# Reading an antibody interface on a CheW-like domain

The surface we are looking at belongs to a bacterial CheW-like domain-containing protein. Its strands place acidic side chains beside hydrophobic ones, with a helical stretch and several loops completing the patch. Our binder, an antibody Fv, covers it with both chains.

Target: MDNNALKDVFAKQQKQNVGEELHSDSEHIVQLIGFVVGTEEFAVPILNVKEIIKPIDFTRVPGTPNYVMGVFNLRGNVYPLINLRMKFGIPQTKQDKDTRYLVVNHNDEIAGFVIDKLTEAIRIDENQIDPIPDTFNEQENLLYGIAKQGDRLTTILRVDNLLKRNF

Starting design: VH: QVQLVQSGAEVKKPGSSVKVSCKASGGTFNRGAAHWVRQAPGQGLEWMGGINLRNGITDYNQRFKGRVTITADESTSTAYMELSSLRSEDTAVYYCARSPGGLMYEYLFAYWGQGTLVTVSS VL: DIVMTQTPLSLSVTPGQPASISCRSSQSLQIGEGIYSLHWYLQKPGQSPQLLIYFASKRFSGVPDRFSGSGSGTDFTLKISRVEAEDVGVYYCMQSFYLPQTFGQGTKLEIK

Backbone model:
């Protein structure tokens, strides 16, 4: 897997920025949705986000990877529900009032990610996204880069890679 | 290498509070978490909680039922653990520990402080 | 809470001989195919704990290759192929599968 898929999403967002009468300086701007899993903040491109919902019931499916909690029904369509804490190798915990399902889409592959809490939209110049500086071993192919805004560090995920390893 | 230096030993009375500091040097503060682990005399290890030093996001061991407060000061690279309503059973060495940073390693205790003995006696 | 049970609680080993320490969890620690949230620490006399093995089988930086970890599901083993004097201390397993993270009771290794 390479970075081309996410760069294509960024290019589409940048084209929409211009086409939606945003300022010309916004041609390098990408928009991300920020969220927390564990004590780290992550983000995905806003164009990969279908919607964000409060947790709803799901049905377990035998024979799936451990991080697949099951499937949930969203307006008549059934999608896999992914336990991001388990997929990232960090301890699970009880859901609380801040828990959300982040429903993402890449090329019509759709899944829900369980997140600890939604933070905020992030608007950043693509040129200020740094490559991943250290090895994260077996999970490094899930990461695109690091967005830095002041003291805030946000790890950008490769949504395509997150979706392709679910089944 | 990340080096963790903790505040000195303390003697406390039951019902009081203690606040232990853990200052980090070397390495980066831009990610990872600081954790607190205690060890009663002659006993094993017990995780108390952790905090991201940059953004203040915490996880706590529910066994302490709100008696533990973990905070951080990014400007001084220092994490703090405050344990209130002390009991004689809280006599222990309190360690701070730091994750090495990285996606899967947030809850690994790769680097440890020297420990702080807290003695609770009447 | 996940209960971690170590056996033996104490062992005495002649230098140069192997040692083996078991850790059993009250539930599976599997987070992926071949990936388990189980870690090993050593606390040498008078020192803070130090990380030895993470995710069941991976050696932390600077740990000699005579240390190895294995296991799956609920049953895990730390092995020392040839015990040296510097290996004396208490060995703890820890799970990071579910909060709170919990440690085993410890296994004290001594030189005979």
């Amino acid at each position: 897997m390479d970075n081309n898929a996410l760069k294509d999403v960024f290019a589409k967002q940048q084209k929409q920025n211009v086409g939606e009468e945003l300022h010309s300086d916004s041609e390098h701007i990408v928009q991300l949705i920020g969220f927390v899993v564990g004590t780290e903040e992550f983000a995905v491109p806003i164009l990969n986000v279908k919607e964000i919902i409060k947790p709803i019931d799901f049905t377990r499916v035998p024979g799936t990877p451990n991080y697949v909690m099951g499937v949930f029904n969203l307006r008549g369509n059934v999608y896999p529900l992914i336990n991001l804490r388990m997929k990232f190798g960090i301890p699970q915990t009880k859901q609380d009032k801040d828990t959300r399902y982040l429903v993402v889409n890449h090329n019509d592959e759709i899944a829900g990610f369980v997140i600890d809490k939604l933070t905020e939209a992030i608007r950043i110049d693509e040129n200020q996204i740094d490559p991943i500086p250290d090895t994260f071993n077996e999970q490094e192919n899930l990461l695109y880069g690091i967005a830095k805004q002041g003291d805030r560090l946000t790890t950008i995920l490769r949504v395509d890679n997150l979706l392709k390893r679910n089944f | 290498q990340v080096q963790l230096v903790q505040s000195g030993a303390e003697v406390k009375k039951p019902g009081s509070s203690v606040k232990v500091s853990c200052k980090a040097s070397g390495g980066t503060f831009n990610r990872g978490a600081a954790h607190w682990v205690r060890q009663a005399p002659g006993q094993g290890l017990e995780w108390m909680g952790g905090i991201n030093l940059r953004n203040g996001i915490t996880d706590y061991n529910q066994r302490f039922k709100g008696r533990v407060t973990i905070t951080a000061d990014e400007s001084t690279s220092t994490a703090y653990m405050e344990l209130s309503s002390l009991r004689s059973e809280d006599t222990a060495v309190y360690y701070c520990a730091r994750s090495p940073g990285g996606l899967m390693y947030e809850y690994l205790f790769a680097y440890w402080g020297q420990g702080t003995l807290v003695t609770v006696s009447s | 809470d996940i209960v971690m049970t170590q056996t033996p609680l104490s062992l005495s080993v002649t230098p140069g001989q192997p040692a083996s320490i078991s850790c059993r969890s009250s539930q599976s620690l599997q987070i992926g195919e071949g990936i388990y949230s189980l870690h090993w620490y050593l606390q040498k006399p008078g020192q803070s704990p130090q990380l030895l093995i993470y995710f069941a089988s991976k050696r932390f930086s600077g740990v000699p290759d005579r240390f190895s970890g294995s296991g799956s599901g609920t049953d895990f083993t730390l092995k020392i192929s040839r015990v040296e004097a510097e290996d004396v201390g208490v060995y703890y397993c820890m799970q990071s599968f579910y909060l709170p993270q919990t440690f085993g009771q410890g296994t004290k290794l001594e030189i005979k």

Every structure and outcome here is predicted by a model, and none comes from an experiment. We compare each candidate with the incumbent, the best design so far. Numbering is sequential along each chain. Binder residues are marked heavy-chain or light-chain, and unmarked residues are the target's.

## Light-chain F97H

Light-chain Phe97, in CDR-L3, rests against Met86 and shares a backbone hydrogen bond with Gln92. Histidine is predicted to be harmless, though no improvement, so the incumbent stays. The Met86 contact goes while the backbone bond survives, suggesting that this particular ring is dispensable.

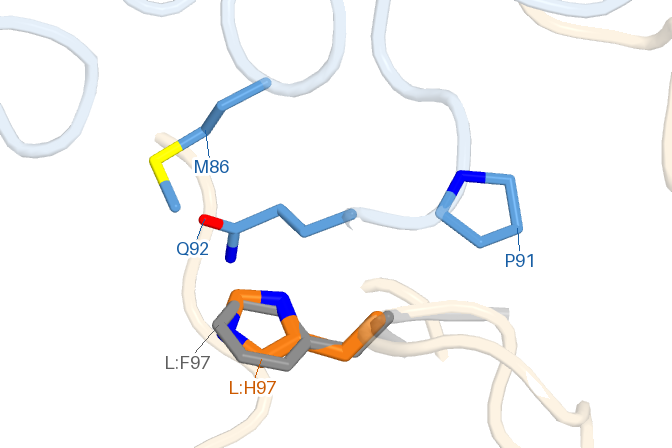
Light-chain F97H near Met86, Pro91 and Gln92, with the old side chain gray, the new one orange and target residues blue. Dashes in these pictures mark polar contacts in a single prediction; the text follows the consensus of the predictions, so the two can differ.

## Heavy-chain R54T / light-chain S37D

Heavy-chain Arg54, in CDR-H2, forms a salt bridge with Glu40 and touches Leu153, while light-chain Ser37 has no steady partner. Predicted affinity decreases sharply. Threonine keeps only the Leu153 contact, and aspartate grazes Gly89. Both changes make the binder more negative, which may suit this acidic patch poorly, but we cannot separate them.

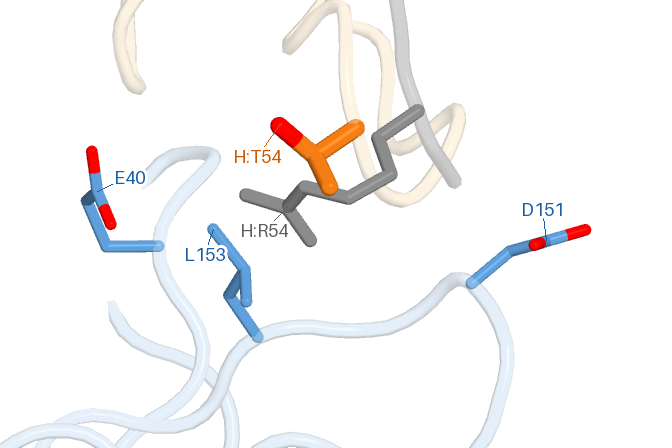
Heavy-chain R54T near Glu40, Asp151 and Leu153.

## Light-chain Q101W

Light-chain Gln101, in CDR-L3, makes no consistent target contact. With tryptophan, predicted affinity is far lower. The candidate cannot be placed reliably on the target, so we can only suspect that the ring is too bulky.

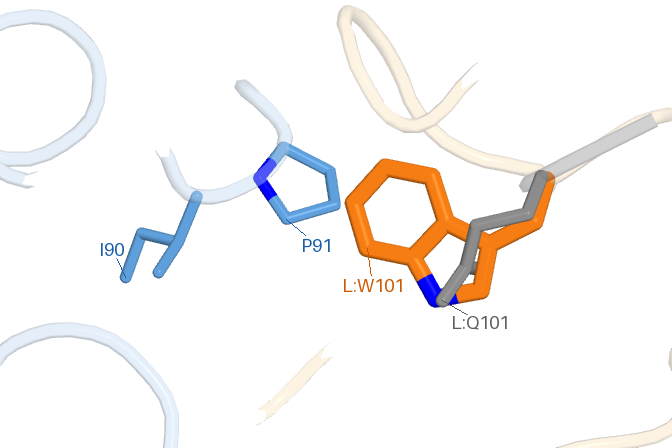
Light-chain Q101W, overlaid on the incumbent's pose, near Ile90 and Pro91.

## Heavy-chain E106D

Heavy-chain Glu106, in CDR-H3, lies against Thr39 and hydrogen-bonds to it. We shorten it by one carbon, and predicted affinity increases, giving us a new incumbent. Aspartate loses the Thr39 contacts and sits near the like charge of Glu40, while light-chain Phe97 gains packing with Gln92. These contacts do not readily explain the gain.

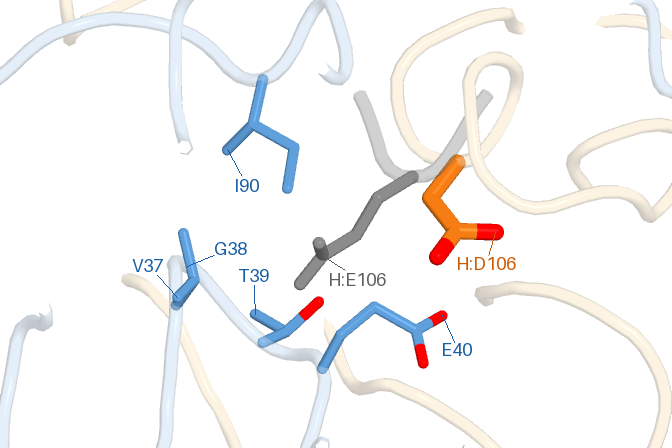
Heavy-chain E106D near Gly38, Thr39, Glu40 and Ile90.

## Heavy-chain Y105N / light-chain Y98Q

Heavy-chain Tyr105 leans on Phe136, and light-chain Tyr98 on Gln92 and Thr93. Replacing both with amides is predicted to be harmful. Asparagine finds no steady partner, and glutamine only brushes Pro91 and Gln92. Lost aromatic packing at either site is a likely cause.

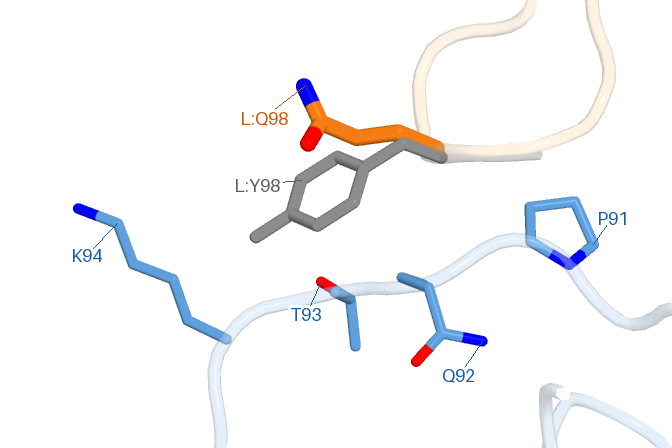
Light-chain Y98Q beside Pro91, Gln92, Thr93 and Lys94.

## Heavy-chain L53P / light-chain S37A

Neither heavy-chain Leu53, in CDR-H2, nor light-chain Ser37, in CDR-L1, steadily touches the target. Predicted affinity is higher with this pair, and we carry both forward.

The new residues make no steady contact either, but others shift. Heavy-chain Met104 gains a backbone hydrogen bond to Gln139, light-chain Gln101 meets Pro91, and heavy-chain Arg54 loses its salt bridge. One or both changes may act through loop shape.

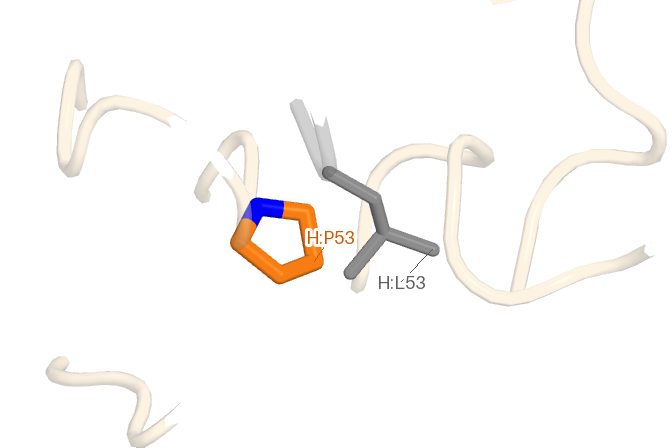
Heavy-chain L53P, with no target residue close enough to draw.

## Heavy-chain M104P / light-chain Y98E

Heavy-chain Met104 has that backbone bond to Gln139, and light-chain Tyr98 covers Gln92 and Thr93. Predicted affinity is about the same, and we keep the incumbent. Proline gives up the bond but settles against Gly89, while glutamate retains Gln92. Gains and losses may roughly cancel.

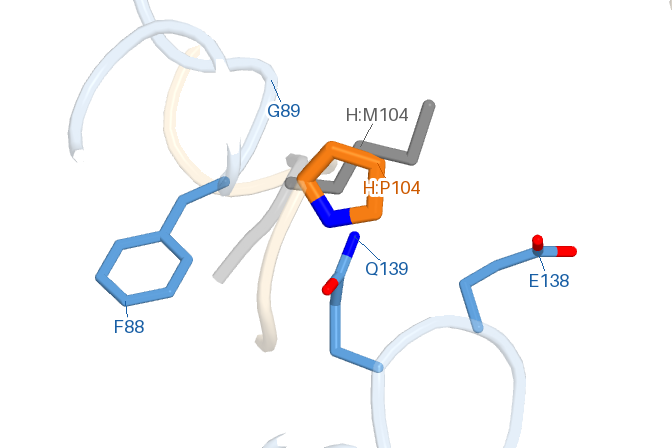
Heavy-chain M104P near Phe88, Gly89, Glu138 and Gln139.

## Heavy-chain R54M/L103N

Heavy-chain Arg54 now only skims Leu153, whereas heavy-chain Leu103, in CDR-H3, nestles among Phe42, Phe88, Phe136 and Gln139. This candidate's predicted affinity is much lower. Methionine packs against Leu153, but asparagine makes only glancing contacts. A polar amide probably suits the aromatic pocket poorly, although the pair does not isolate that effect.

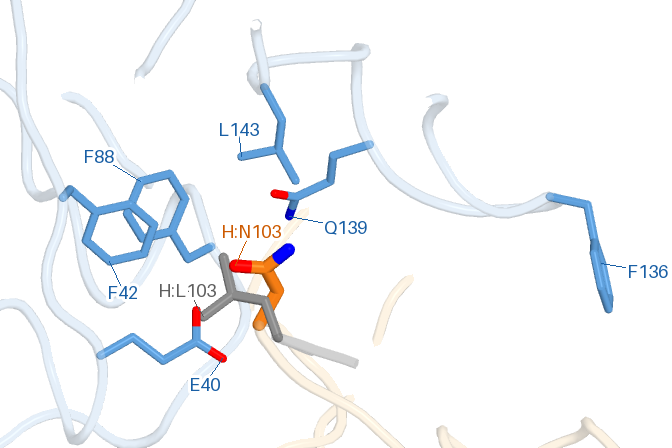
Heavy-chain L103N among Phe42, Phe88, Phe136 and Gln139.

## Heavy-chain I57H / light-chain K58H

Heavy-chain Ile57, in CDR-H2, sits on Val36 and Thr39, and light-chain Lys58, in CDR-L2, just reaches Glu138. Two histidines here are predicted to be very harmful. The first keeps both neighbors, the second loses contact, and CDR-H3 hydrogen bonds to Glu138 and Gln139 disappear. A polar ring on Val36 or the missing positive charge could be responsible.

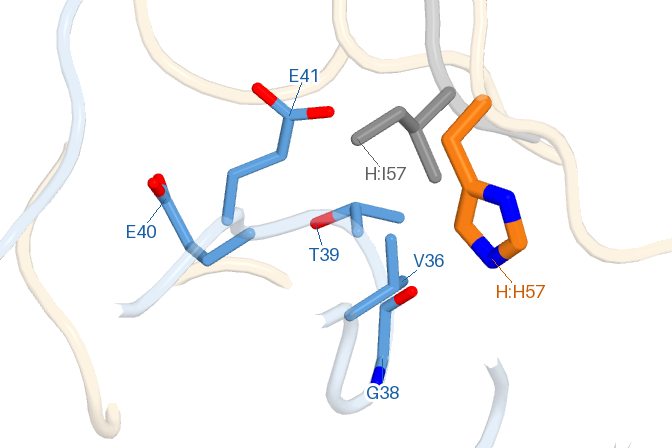
Heavy-chain I57H near Val36, Gly38 and Thr39.

## Heavy-chain I57Q/M104H

Here we replace the isoleucine on Val36 and Thr39, along with the methionine whose backbone bonds to Gln139. Predicted affinity decreases steeply. Glutamine touches the same residues as isoleucine, and histidine even adds hydrogen bonds to Glu140 and the Phe88 backbone. The contacts alone do not explain the loss, though added polarity beside Val36 may contribute.

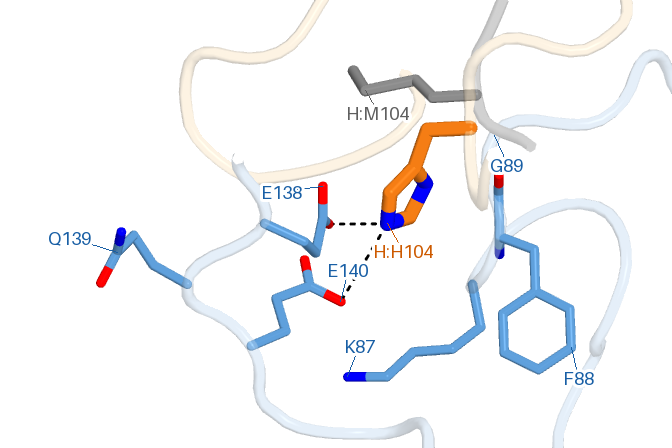
Heavy-chain M104H near Phe88, Gly89, Gln139 and Glu140.

## Heavy-chain R31F/L103W

Heavy-chain Arg31, in CDR-H1, grazes Pro133, while heavy-chain Leu103 occupies the phenylalanine pocket. With aromatics at both positions, predicted affinity is far lower. The new phenylalanine has no steady partner. Tryptophan keeps Phe42, Phe88 and Gln139 but trades Phe136 for Glu40 and Leu143, so it may be too large to sit as leucine does.

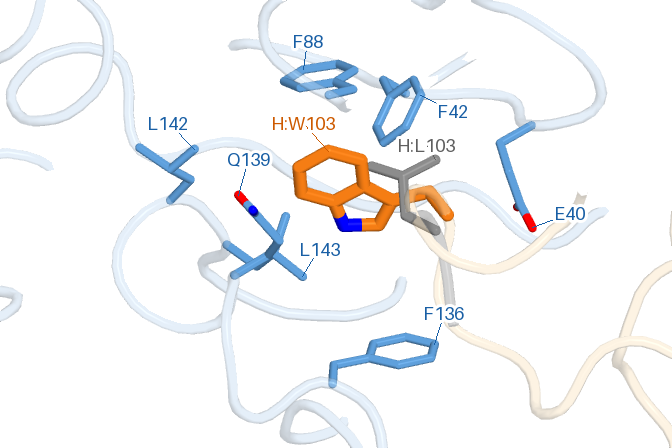
Heavy-chain L103W among Glu40, Phe42, Phe88, Phe136 and Leu143.

## Heavy-chain Y107R / light-chain L99I

Heavy-chain Tyr107 covers Ile90 and Pro91. Light-chain Leu99 touches Pro91 and Thr93 and pairs its backbone with that of Gln92. Together, the changes are predicted to be strongly harmful. No reliable pose emerges, but either a new charge or altered branching could disturb the packing around Pro91.

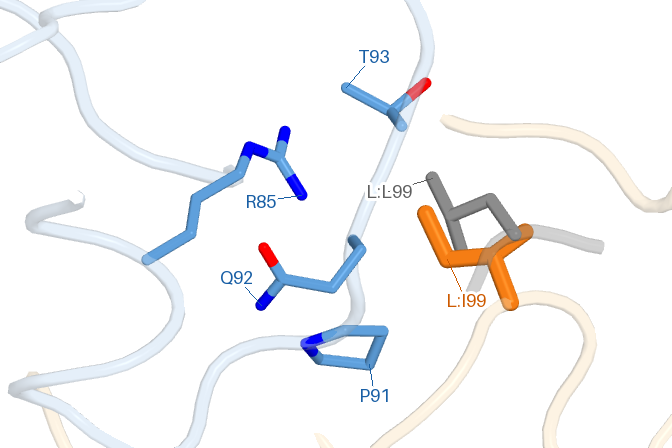
Light-chain L99I with Arg85, Pro91, Gln92 and Thr93.

## Heavy-chain R31M

We return to heavy-chain Arg31 and its faint contact with Pro133. Methionine leaves predicted affinity essentially unchanged, and the incumbent stands. It makes no steady contact, suggesting that this peripheral position contributes little.

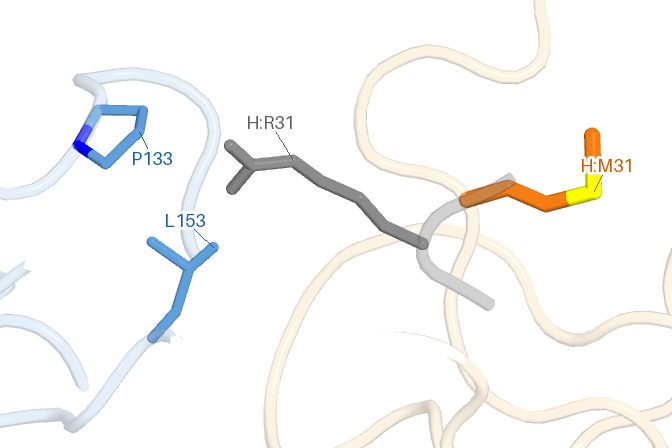
Heavy-chain R31M near Pro133 and Leu153.

## Heavy-chain I57T

Now heavy-chain Ile57, on Val36 and Thr39, changes alone. Predicted affinity decreases greatly. Threonine still touches both, but heavy-chain Asn55 loses its hydrogen bond to the Thr39 backbone, and heavy-chain Met104 its bond to Gln139. Since threonine keeps the branching, isoleucine's larger nonpolar surface is probably what matters.

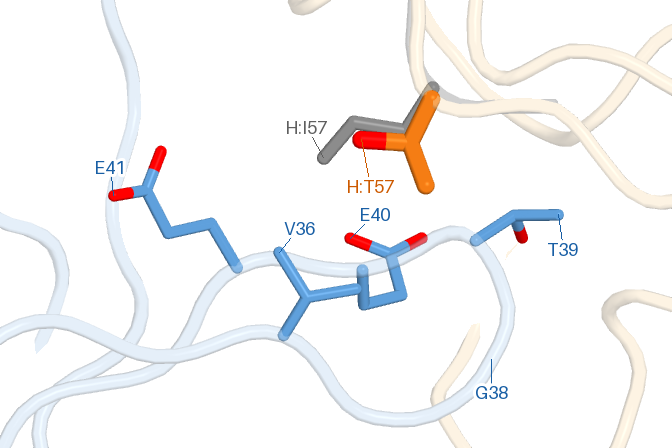
Heavy-chain I57T near Val36, Thr39 and Glu41.

## Heavy-chain I57S

The same isoleucine, against Val36 and Thr39, becomes serine. Predicted affinity is much lower. Serine loses Val36 and scarcely reaches Thr39. With the histidine, glutamine and threonine candidates, this points to a need for hydrophobic bulk here.

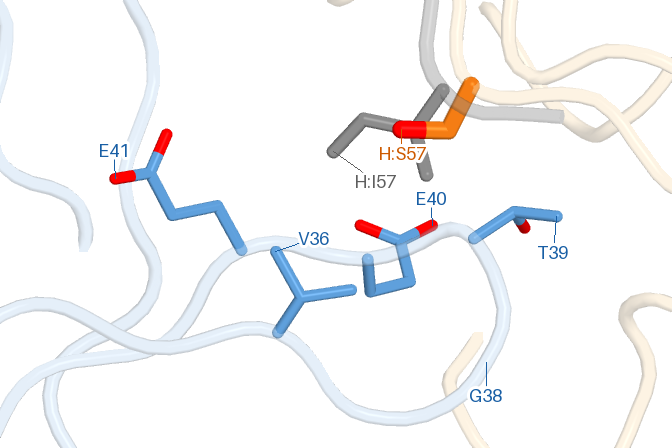
Heavy-chain I57S near Val36, Thr39 and Glu41.

## Light-chain L99N

Light-chain Leu99 offers its side chain to Pro91 and Thr93, and its backbone to Gln92. Asparagine is predicted to be harmful. The backbone bond persists, but the packing vanishes, as does a salt bridge from heavy-chain Asp59 to Arg85. The nonpolar side chain appears to supply something the backbone cannot.

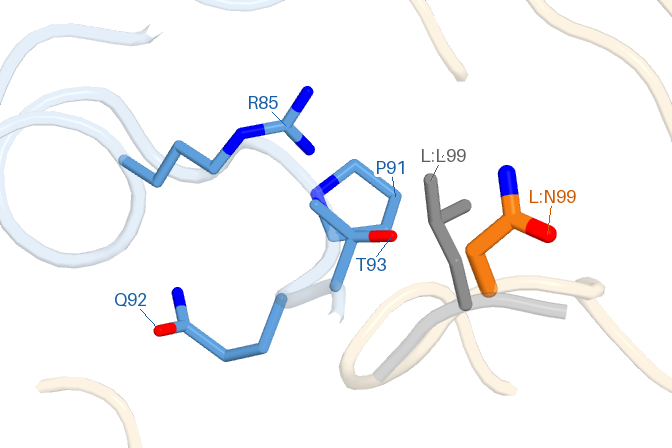
Light-chain L99N near Arg85, Pro91, Gln92 and Thr93.

## Heavy-chain A33H / light-chain Q101L

Heavy-chain Ala33, in CDR-H1, lightly brushes Thr39, and light-chain Gln101 rests on Pro91. Predicted affinity increases, and this candidate becomes the incumbent. Histidine hydrogen-bonds to Thr39 and Glu40, while leucine gives Pro91 a nonpolar neighbor. Each plausibly suits its surroundings, so neither gets sole credit.

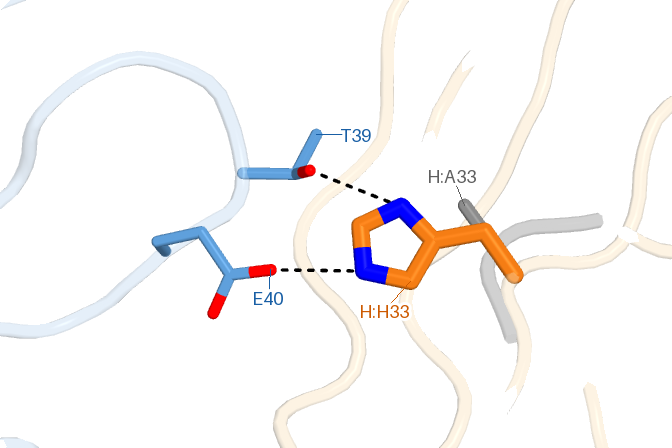
Heavy-chain A33H beside Thr39 and Glu40.

## Heavy-chain A33H/L53P/E106D with light-chain S37A/Q101L

These changes together give the best design of the series, with a confidently modelled interface and far higher predicted affinity than the start.

Final design: VH: QVQLVQSGAEVKKPGSSVKVSCKASGGTFNRGHAHWVRQAPGQGLEWMGGINPRNGITDYNQRFKGRVTITADESTSTAYMELSSLRSEDTAVYYCARSPGGLMYDYLFAYWGQGTLVTVSS VL: DIVMTQTPLSLSVTPGQPASISCRSSQSLQIGEGIYALHWYLQKPGQSPQLLIYFASKRFSGVPDRFSGSGSGTDFTLKISRVEAEDVGVYYCMQSFYLPLTFGQGTKLEIK

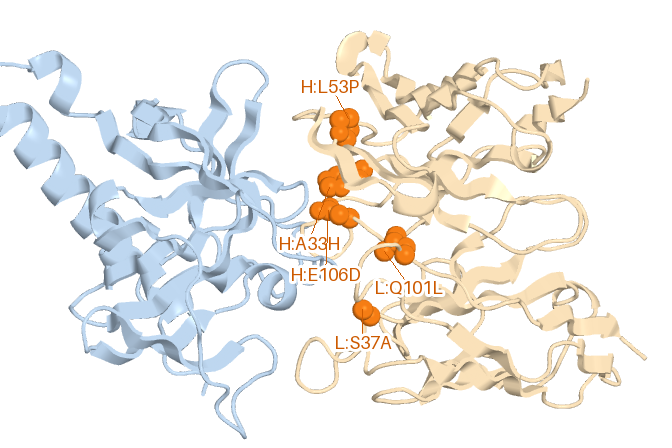
The final complex, with the target pale blue, the binder pale orange and side chains that differ from the start as orange spheres.

So what does this target want? The predictions favor well-fitted aliphatic side chains: heavy-chain Ile57 on Val36 and Thr39, heavy-chain Leu103 against Phe42 and Phe88, and light-chain Leu99 on Pro91. In the best design, heavy-chain Tyr107 and light-chain Leu101 also gather around that proline.

Beside this packing, the favored design holds Thr39 through hydrogen bonds from heavy-chain His33, Asn52 and Asn55, and Gln92 through the CDR-L3 backbone. The predictions prefer aspartate to glutamate at heavy-chain 106, and favor heavy-chain Pro53 with light-chain Ala37 as a pair. They allow some freedom at heavy-chain 31 and light-chain 97.

They argue against small or polar residues at heavy-chain 57, asparagine at light-chain 99 and tryptophan at light-chain 101. Less directly, the paired changes warn against a polar or oversized residue at heavy-chain 103, and against removing heavy-chain Tyr105 and light-chain Tyr98 together.